User: How does a small binder grip a surface of strands and loops that mixes serines, threonines and exposed backbone with charged and nonpolar side chains? Polar groups there must trade water for new partners. My target is a DUF4397 domain-containing protein from Ectobacillus, and my design is a 64-residue minibinder.

Target: MYRSATPAKVRVLHAFPKYPVYDIHVNHQPVLQKLALKQCSETFSLPPGQYRFDVMEGVKTALSAIIPIRSGMSYLLIITGKSTPRILQYTEDTFLPFGQAKIRLGHFSSDAPPIDLFLKTGEPLFSSVAFTELTAYLQVSPGVADFEIRASESEKPLLTSPRLHIEANRVYTFYTVDFLSKMELLYITN

Starting binder: NEDDDEIPTFEERLQGLKAVGFELDESLSPNDLRKSMHKAEKKLEKDPELRRQRREFIKRLRAQ

Computed backbone of the complex, before any changes:
Amino acid sequence: MYRSATPAKVRVLHAFPKYPVYDIHVNHQPVLQKLALKQCSETFSLPPGQYRFDVMEGVKTALSAIIPIRSGMSYLLIITGKSTPRILQYTEDTFLPFGQAKIRLGHFSSDAPPIDLFLKTGEPLFSSVAFTELTAYLQVSPGVADFEIRASESEKPLLTSPRLHIEANRVYTFYTVDFLSKMELLYITN
Amino acid sequence: NEDDDEIPTFEERLQGLKAVGFELDESLSPNDLRKSMHKAEKKLEKDPELRRQRREFIKRLRAQ
């Protein structure tokens, strides 16, 4: 009986505000073009292996990293950093119990303090999330949510999101991005 | 920029804090544990020797 390795799924989030647009090369082949700040790419597949990722500023290589890709995994790669860009590798969990939702919070605003995510009704969902942290998933009931990001220690409100309908059978990654003065709370789903 | 070059995982942060002498209650909820780690890390950032010791511990952990 012959079995082939299951390809991994990969997508890339541009969260480094010092450069507006990147191209991504994988093993010296162009794979993503015109990936703008705050944008997450479409999903692409890679067989398991070790891959050289080059983040390109036009024809110039801004950074290179070797990224291990394991069979059947789903990866979220995030371009972020303080003074220079880096690729951070996170996993995505596509499993979801029927009728429920999962959410998590990533903090990719390099000059912001640690943050909390609150429901505007006053309930904290995530607390003390520092730059480059991507929390574990929190299982939540579907429903309407209004979110607020607060600075963790002062509890000062930093931003609010538009009202969101959290759908059953959906996985959400919320993330902060950009410098504090322009910080946004965005999300992607699986 | 040391933070960019050696961004530790959650588990590395936790084990590193324990290795340099912080006591953390791992039975806490994820939010409360994160708050506890953040408080410990603030104290660690004010102590260059503890920062160095934690960094060295994480390097050894990664080499295993």

Expert: All structures and binding effects here are predictions from modelled interfaces, not measurements. Initially, the binder's N-terminal loop lays Asp4 against target Arg86, and Ile7 against target Arg86, Leu88 and Thr132. Arg13, on its first helix, forms a salt bridge with target Glu133. On its second helix, Asn31, Arg34, Lys35 and His38 line the target strand from Phe126 to Val129, while Lys42 pairs with target Glu153.

User: If we make R34K, do we lose affinity?

Expert: Yes, predicted affinity falls sharply. Binder Arg34 hydrogen-bonds to the backbone of target Ser127 and rests against Ser128 and Val129. With lysine, the binder cannot be placed reliably. The charge is unchanged, so arginine's reach and flat, hydrogen-bonding guanidinium group probably matter.

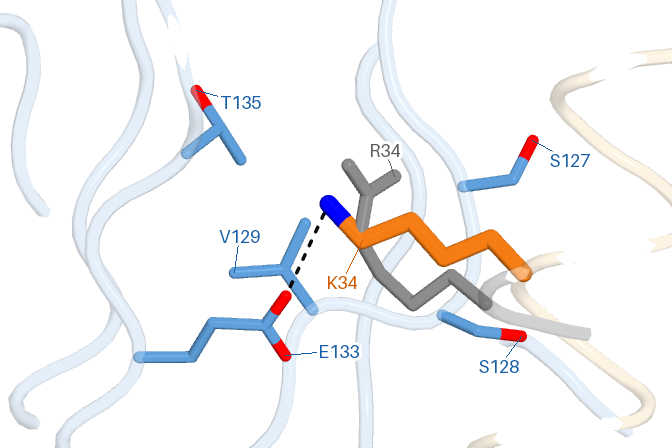
R34K near target Ser127, Ser128 and Val129, with the old side chain gray, the new one orange and target residues blue. The close-ups each come from a single predicted structure, whose polar contacts are dashed; some don't hold up in repeat predictions, and the text doesn't count them.

User: Does N31L+H38W raise, lower or preserve binding?

Expert: It greatly lowers predicted binding. Binder Asn31 lies against target Phe126 and hydrogen-bonds to the Ser127 backbone, while binder His38 touches target Ser128. This candidate has no dependable binding mode. Leucine's side chain cannot hydrogen-bond and tryptophan adds bulk, but their effects cannot be separated.

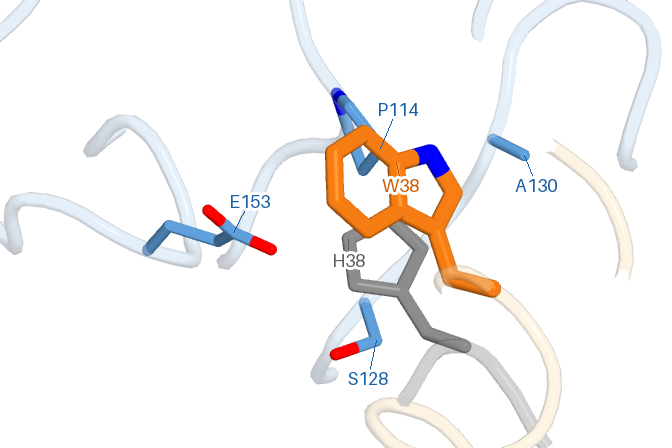
H38W with target Pro114, Ser128, Ala130 and Glu153.

User: Would swapping the running best for R34Q+H38E improve our hit?

Expert: No, a large setback is predicted, and the binder's placement becomes uncertain. Both binder positions originally touch target Ser128. Removing a positive charge and adding a negative one may suit a site bearing Glu133 and Glu153 poorly, though neither substitution is isolated.

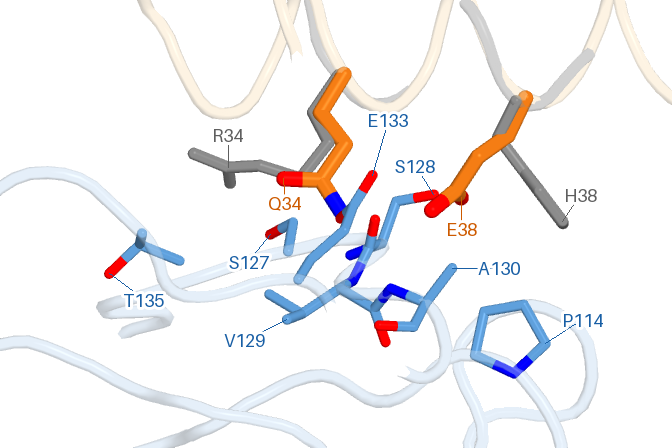
R34Q+H38E laid onto the earlier pose, with target Ser127, Ser128, Val129 and Glu133.

User: Is R13L a stronger binder than the running best, or a weaker one?

Expert: A much weaker one, by prediction. Leucine cannot replace the salt bridge from binder Arg13 to target Glu133, and no convincing complex emerges. That charge pair may anchor the first helix.

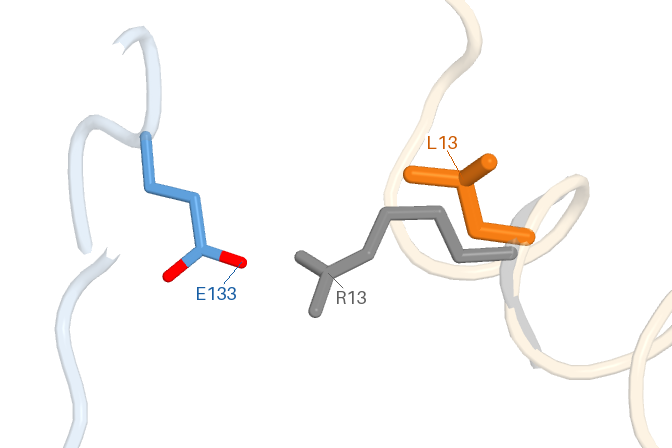
R13L laid onto the earlier pose, with target Glu133.

User: If we make N31S, do we lose affinity?

Expert: Yes, computed affinity falls, and the binding mode is uncertain. Serine is polar, but may be too short to reproduce binder Asn31's hydrogen bond to the target Ser127 backbone and its fit against Phe126.

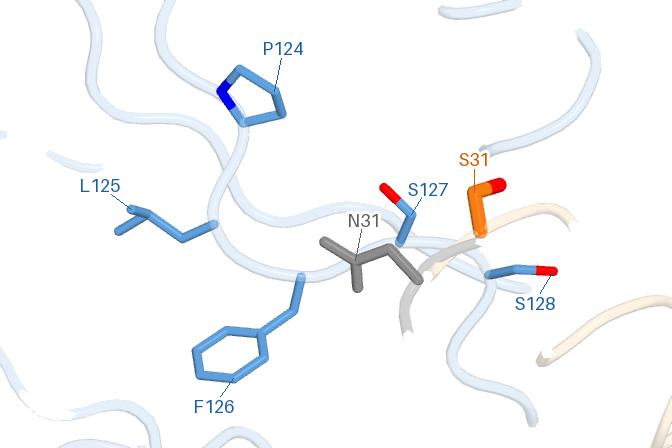
N31S with target Leu125, Phe126 and Ser127.

User: Does R34P raise, lower or preserve binding?

Expert: It lowers predicted binding steeply, and the binder finds no reliable seat. Proline cannot supply binder Arg34's hydrogen bond to target Ser127. It also lacks a backbone amide hydrogen, so it may distort the second helix.

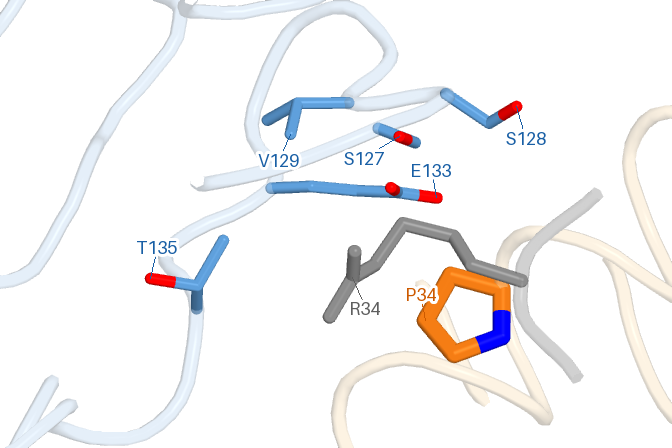
R34P with target Ser127, Ser128, Val129 and Glu133.

User: Would swapping the running best for D3E improve our hit?

Expert: No, it is predicted to be a lateral change. Asp3, in the binder's N-terminal loop, only grazes target Arg86, and the longer glutamate has no lasting partner. Elsewhere, binder Phe10 gains contact with target Glu133 while binder Ile7 loses target Leu88. Exchanging acids at this fringe seems to matter little, and the starting design remains the running best.

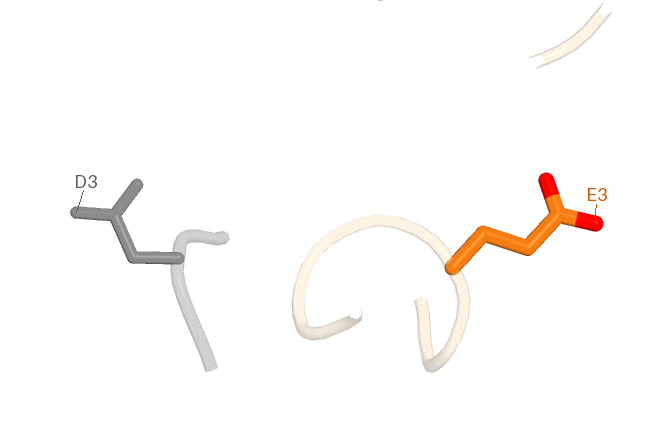
D3E with the old binder laid onto the new pose and no target residue near enough to draw.

User: Which better describes N31H, a stronger binder or a weaker one?

Expert: A far weaker one in the predictions, with no trustworthy arrangement to inspect. Histidine can hydrogen-bond, but its ring is larger than asparagine's amide. Together with serine, this suggests that the target backbone at Ser127 needs a partner of particular size and geometry.

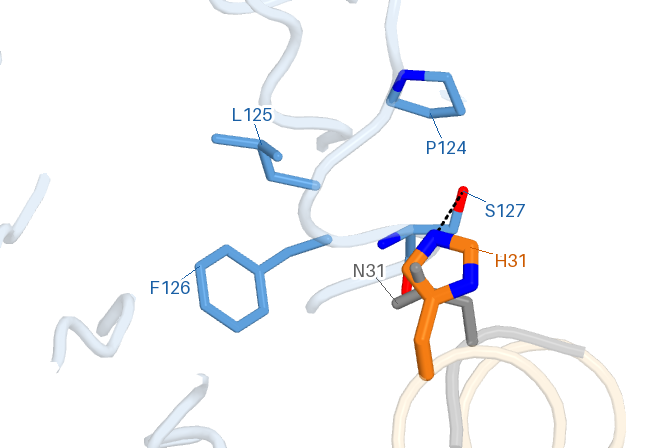
N31H with target Pro124, Leu125, Phe126 and Ser127.

User: If we make H38R, do we lose affinity?

Expert: No, we gain predicted affinity. Where binder His38 leans on target Ser128, arginine forms a salt bridge with target Glu153. Binder Arg34 also gains a salt bridge with target Glu133, while binder Ile7 and Lys35 let go of target Leu88 and Ser128, respectively. A long, positive side chain probably suits this acidic patch better than a shorter, mostly neutral histidine. H38R becomes the running best.

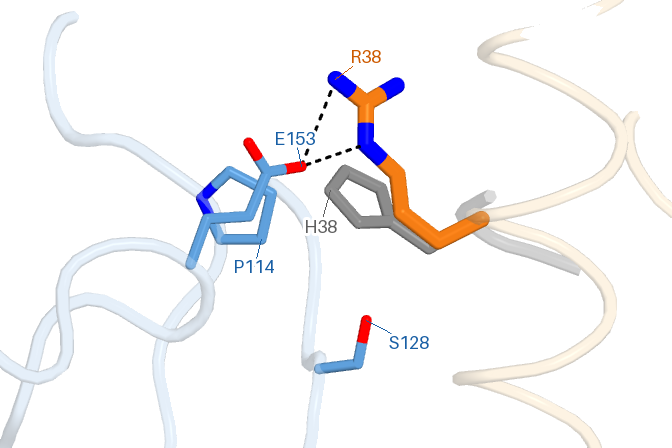
H38R with target Pro114, Ser128 and Glu153.

User: Does adding L24I+K42I raise, lower or preserve binding?

Expert: It raises modelled binding. Binder position 24, in a loop, has no persistent target contact with either side chain. Binder Lys42 gives up its salt bridge with target Glu153, which isoleucine merely brushes, and binder Ile7 gains contact with target Gly81. Binder Arg38 may make that lysine dispensable, but the contacts do not clearly explain the gain, and neither substitution can be credited alone. Both are carried forward.

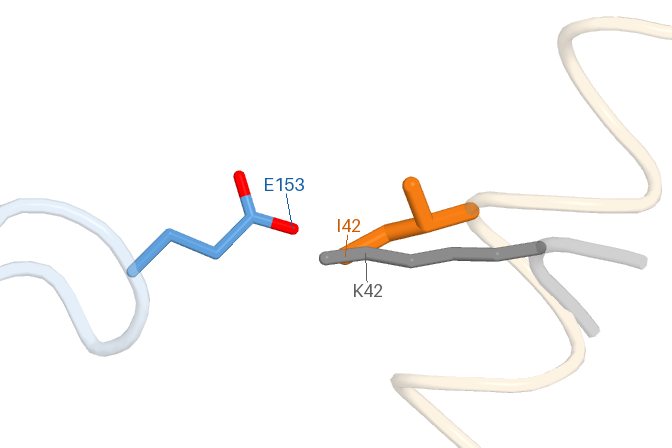
K42I with target Glu153.

User: Would swapping the running best for its E45R variant improve our hit?

Expert: No, the prediction is a major setback. Glu45, on the binder's second helix, has no stable target partner, and arginine only skims target Glu153. These contacts do not explain the loss. One possibility is that reversing the charge unsettles a helix already rich in lysine and arginine.

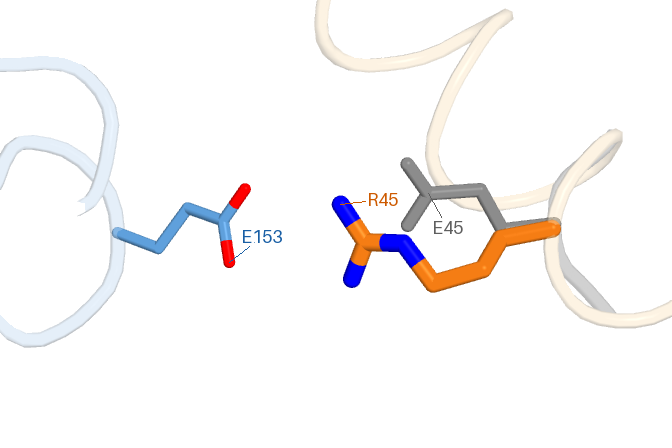
E45R with target Glu153.

User: Is P8Y a stronger binder than the running best, or a weaker one?

Expert: A much stronger one, as computed. Proline and tyrosine alike make only glancing contact with target Thr132, but their neighbours in the loop gain hydrogen bonds. The backbone of binder Asp4 bonds to target Lys82, and binder Asp5 bonds to both the backbone and side chain of target Ser83. Removing proline's rigid ring may let the loop settle against the target, though tyrosine itself could also contribute. P8Y joins the running best.

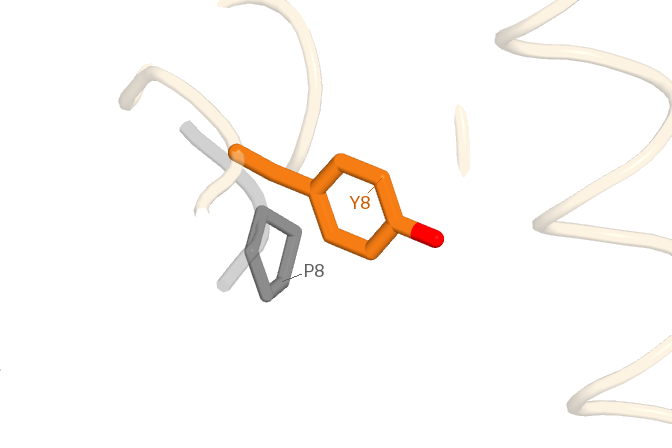
P8Y, with no target residue near enough to draw.

User: If we make R13L in this background, do we lose affinity?

Expert: Yes, predicted affinity again falls sharply. The salt bridge to target Glu133 disappears, leucine finds no regular partner, and binder Ile7 loses contact with target Phe131. A large loss in two backgrounds supports the idea that binder Arg13 is an anchor.

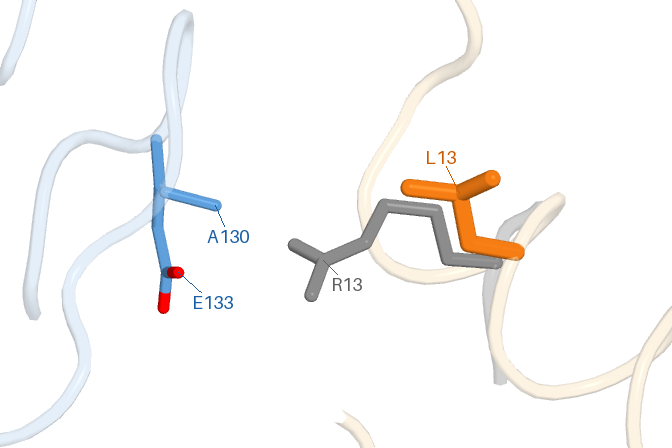
R13L with target Ala130 and Glu133.

User: Does D5Y raise, lower or preserve binding?

Expert: It lowers computed binding. Binder Asp5 hydrogen-bonds to target Ser83 and Thr84 and forms a salt bridge with target Arg86. Tyrosine keeps none of these, and the backbones of binder Asp4 and Glu6 lose their hydrogen bonds to target Lys82. A compact carboxylate seems to hold the two loops together in a way that a large, neutral ring cannot.

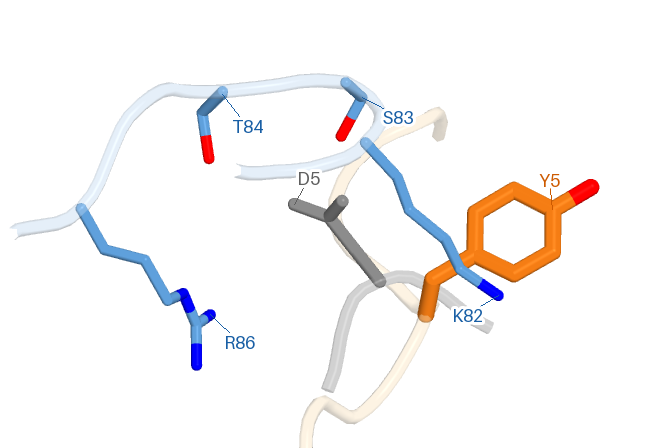
D5Y with target Lys82, Ser83, Thr84 and Arg86.

User: Would swapping the running best for its I7F variant improve our hit?

Expert: No, a setback is expected. Binder Ile7 nestles against target Gly81, Phe131 and Thr132. Phenylalanine keeps those and adds target Lys82, Arg86 and Leu88. However, binder Asp4 loses its backbone hydrogen bond to target Lys82, and binder Asp5 loses its bond to the target Ser83 backbone and its salt bridge with Arg86. The ring touches more surface, apparently at the cost of the polar network beside it.

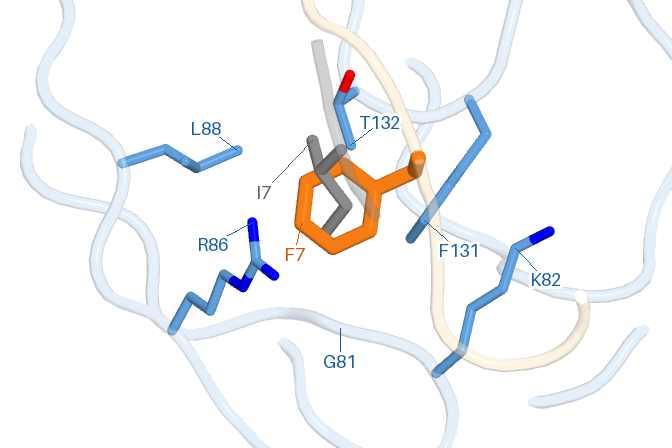
I7F with target Gly81, Lys82, Arg86, Leu88, Phe131 and Thr132.

User: Which better describes R34E, a stronger binder or a weaker one?

Expert: A far weaker one, by prediction, with no dependable placement. In the running best, binder Arg34 hydrogen-bonds to the target Ser127 backbone, lies along Ser128 and Val129, and pairs with Glu133. Glutamate cannot donate hydrogen bonds as arginine does, and would probably repel target Glu133. Since lysine also fares badly, charge is likely only part of the requirement.

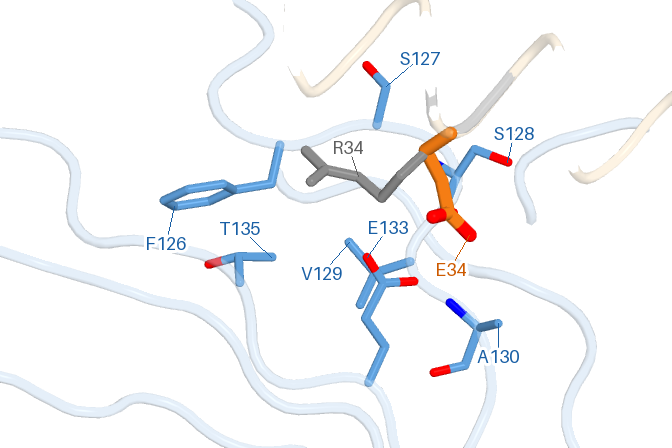
R34E laid onto the earlier pose, with target Ser127, Ser128, Val129 and Glu133.

User: Which design comes out best overall?

Expert: The candidate carrying P8Y+L24I+H38R+K42I. It is predicted to bind far better than the starting design, and its interface is modelled with confidence.

Final binder: NEDDDEIYTFEERLQGLKAVGFEIDESLSPNDLRKSMRKAEIKLEKDPELRRQRREFIKRLRAQ

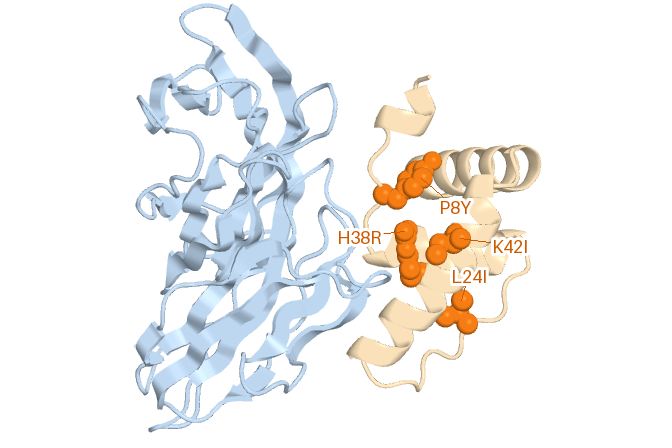
The whole final complex, with the target pale blue, the binder pale orange and side chains that differ from the start as orange spheres.

User: What does this target want from a binder?

Expert: The predictions favor arginines facing the target's glutamates, with binder Arg13 and Arg34 at Glu133 and binder Arg38 at Glu153. They also favor well-fitted hydrogen-bonding groups along the target's exposed strand backbone, where binder Asn31 meets Leu125 and Ser127, and binder Arg34 also meets Ser127.

In the binder's N-terminal loop, they favor a small acid at position 5 for target Ser83, Thr84 and Arg86, a medium-sized aliphatic side chain at 7, and tyrosine over proline at 8, with the backbone at 4 and 6 able to reach target Lys82. Isoleucines at binder positions 24 and 42 are supported only as a pair.

They argue against replacing binder Arg13, Asn31 or Arg34, even with lysine at 34, against aromatic rings at 5 or 7, and against arginine at 45. Positive charge appears to help where it reaches a specific partner, and extra contact is a poor trade when it displaces hydrogen bonds nearby.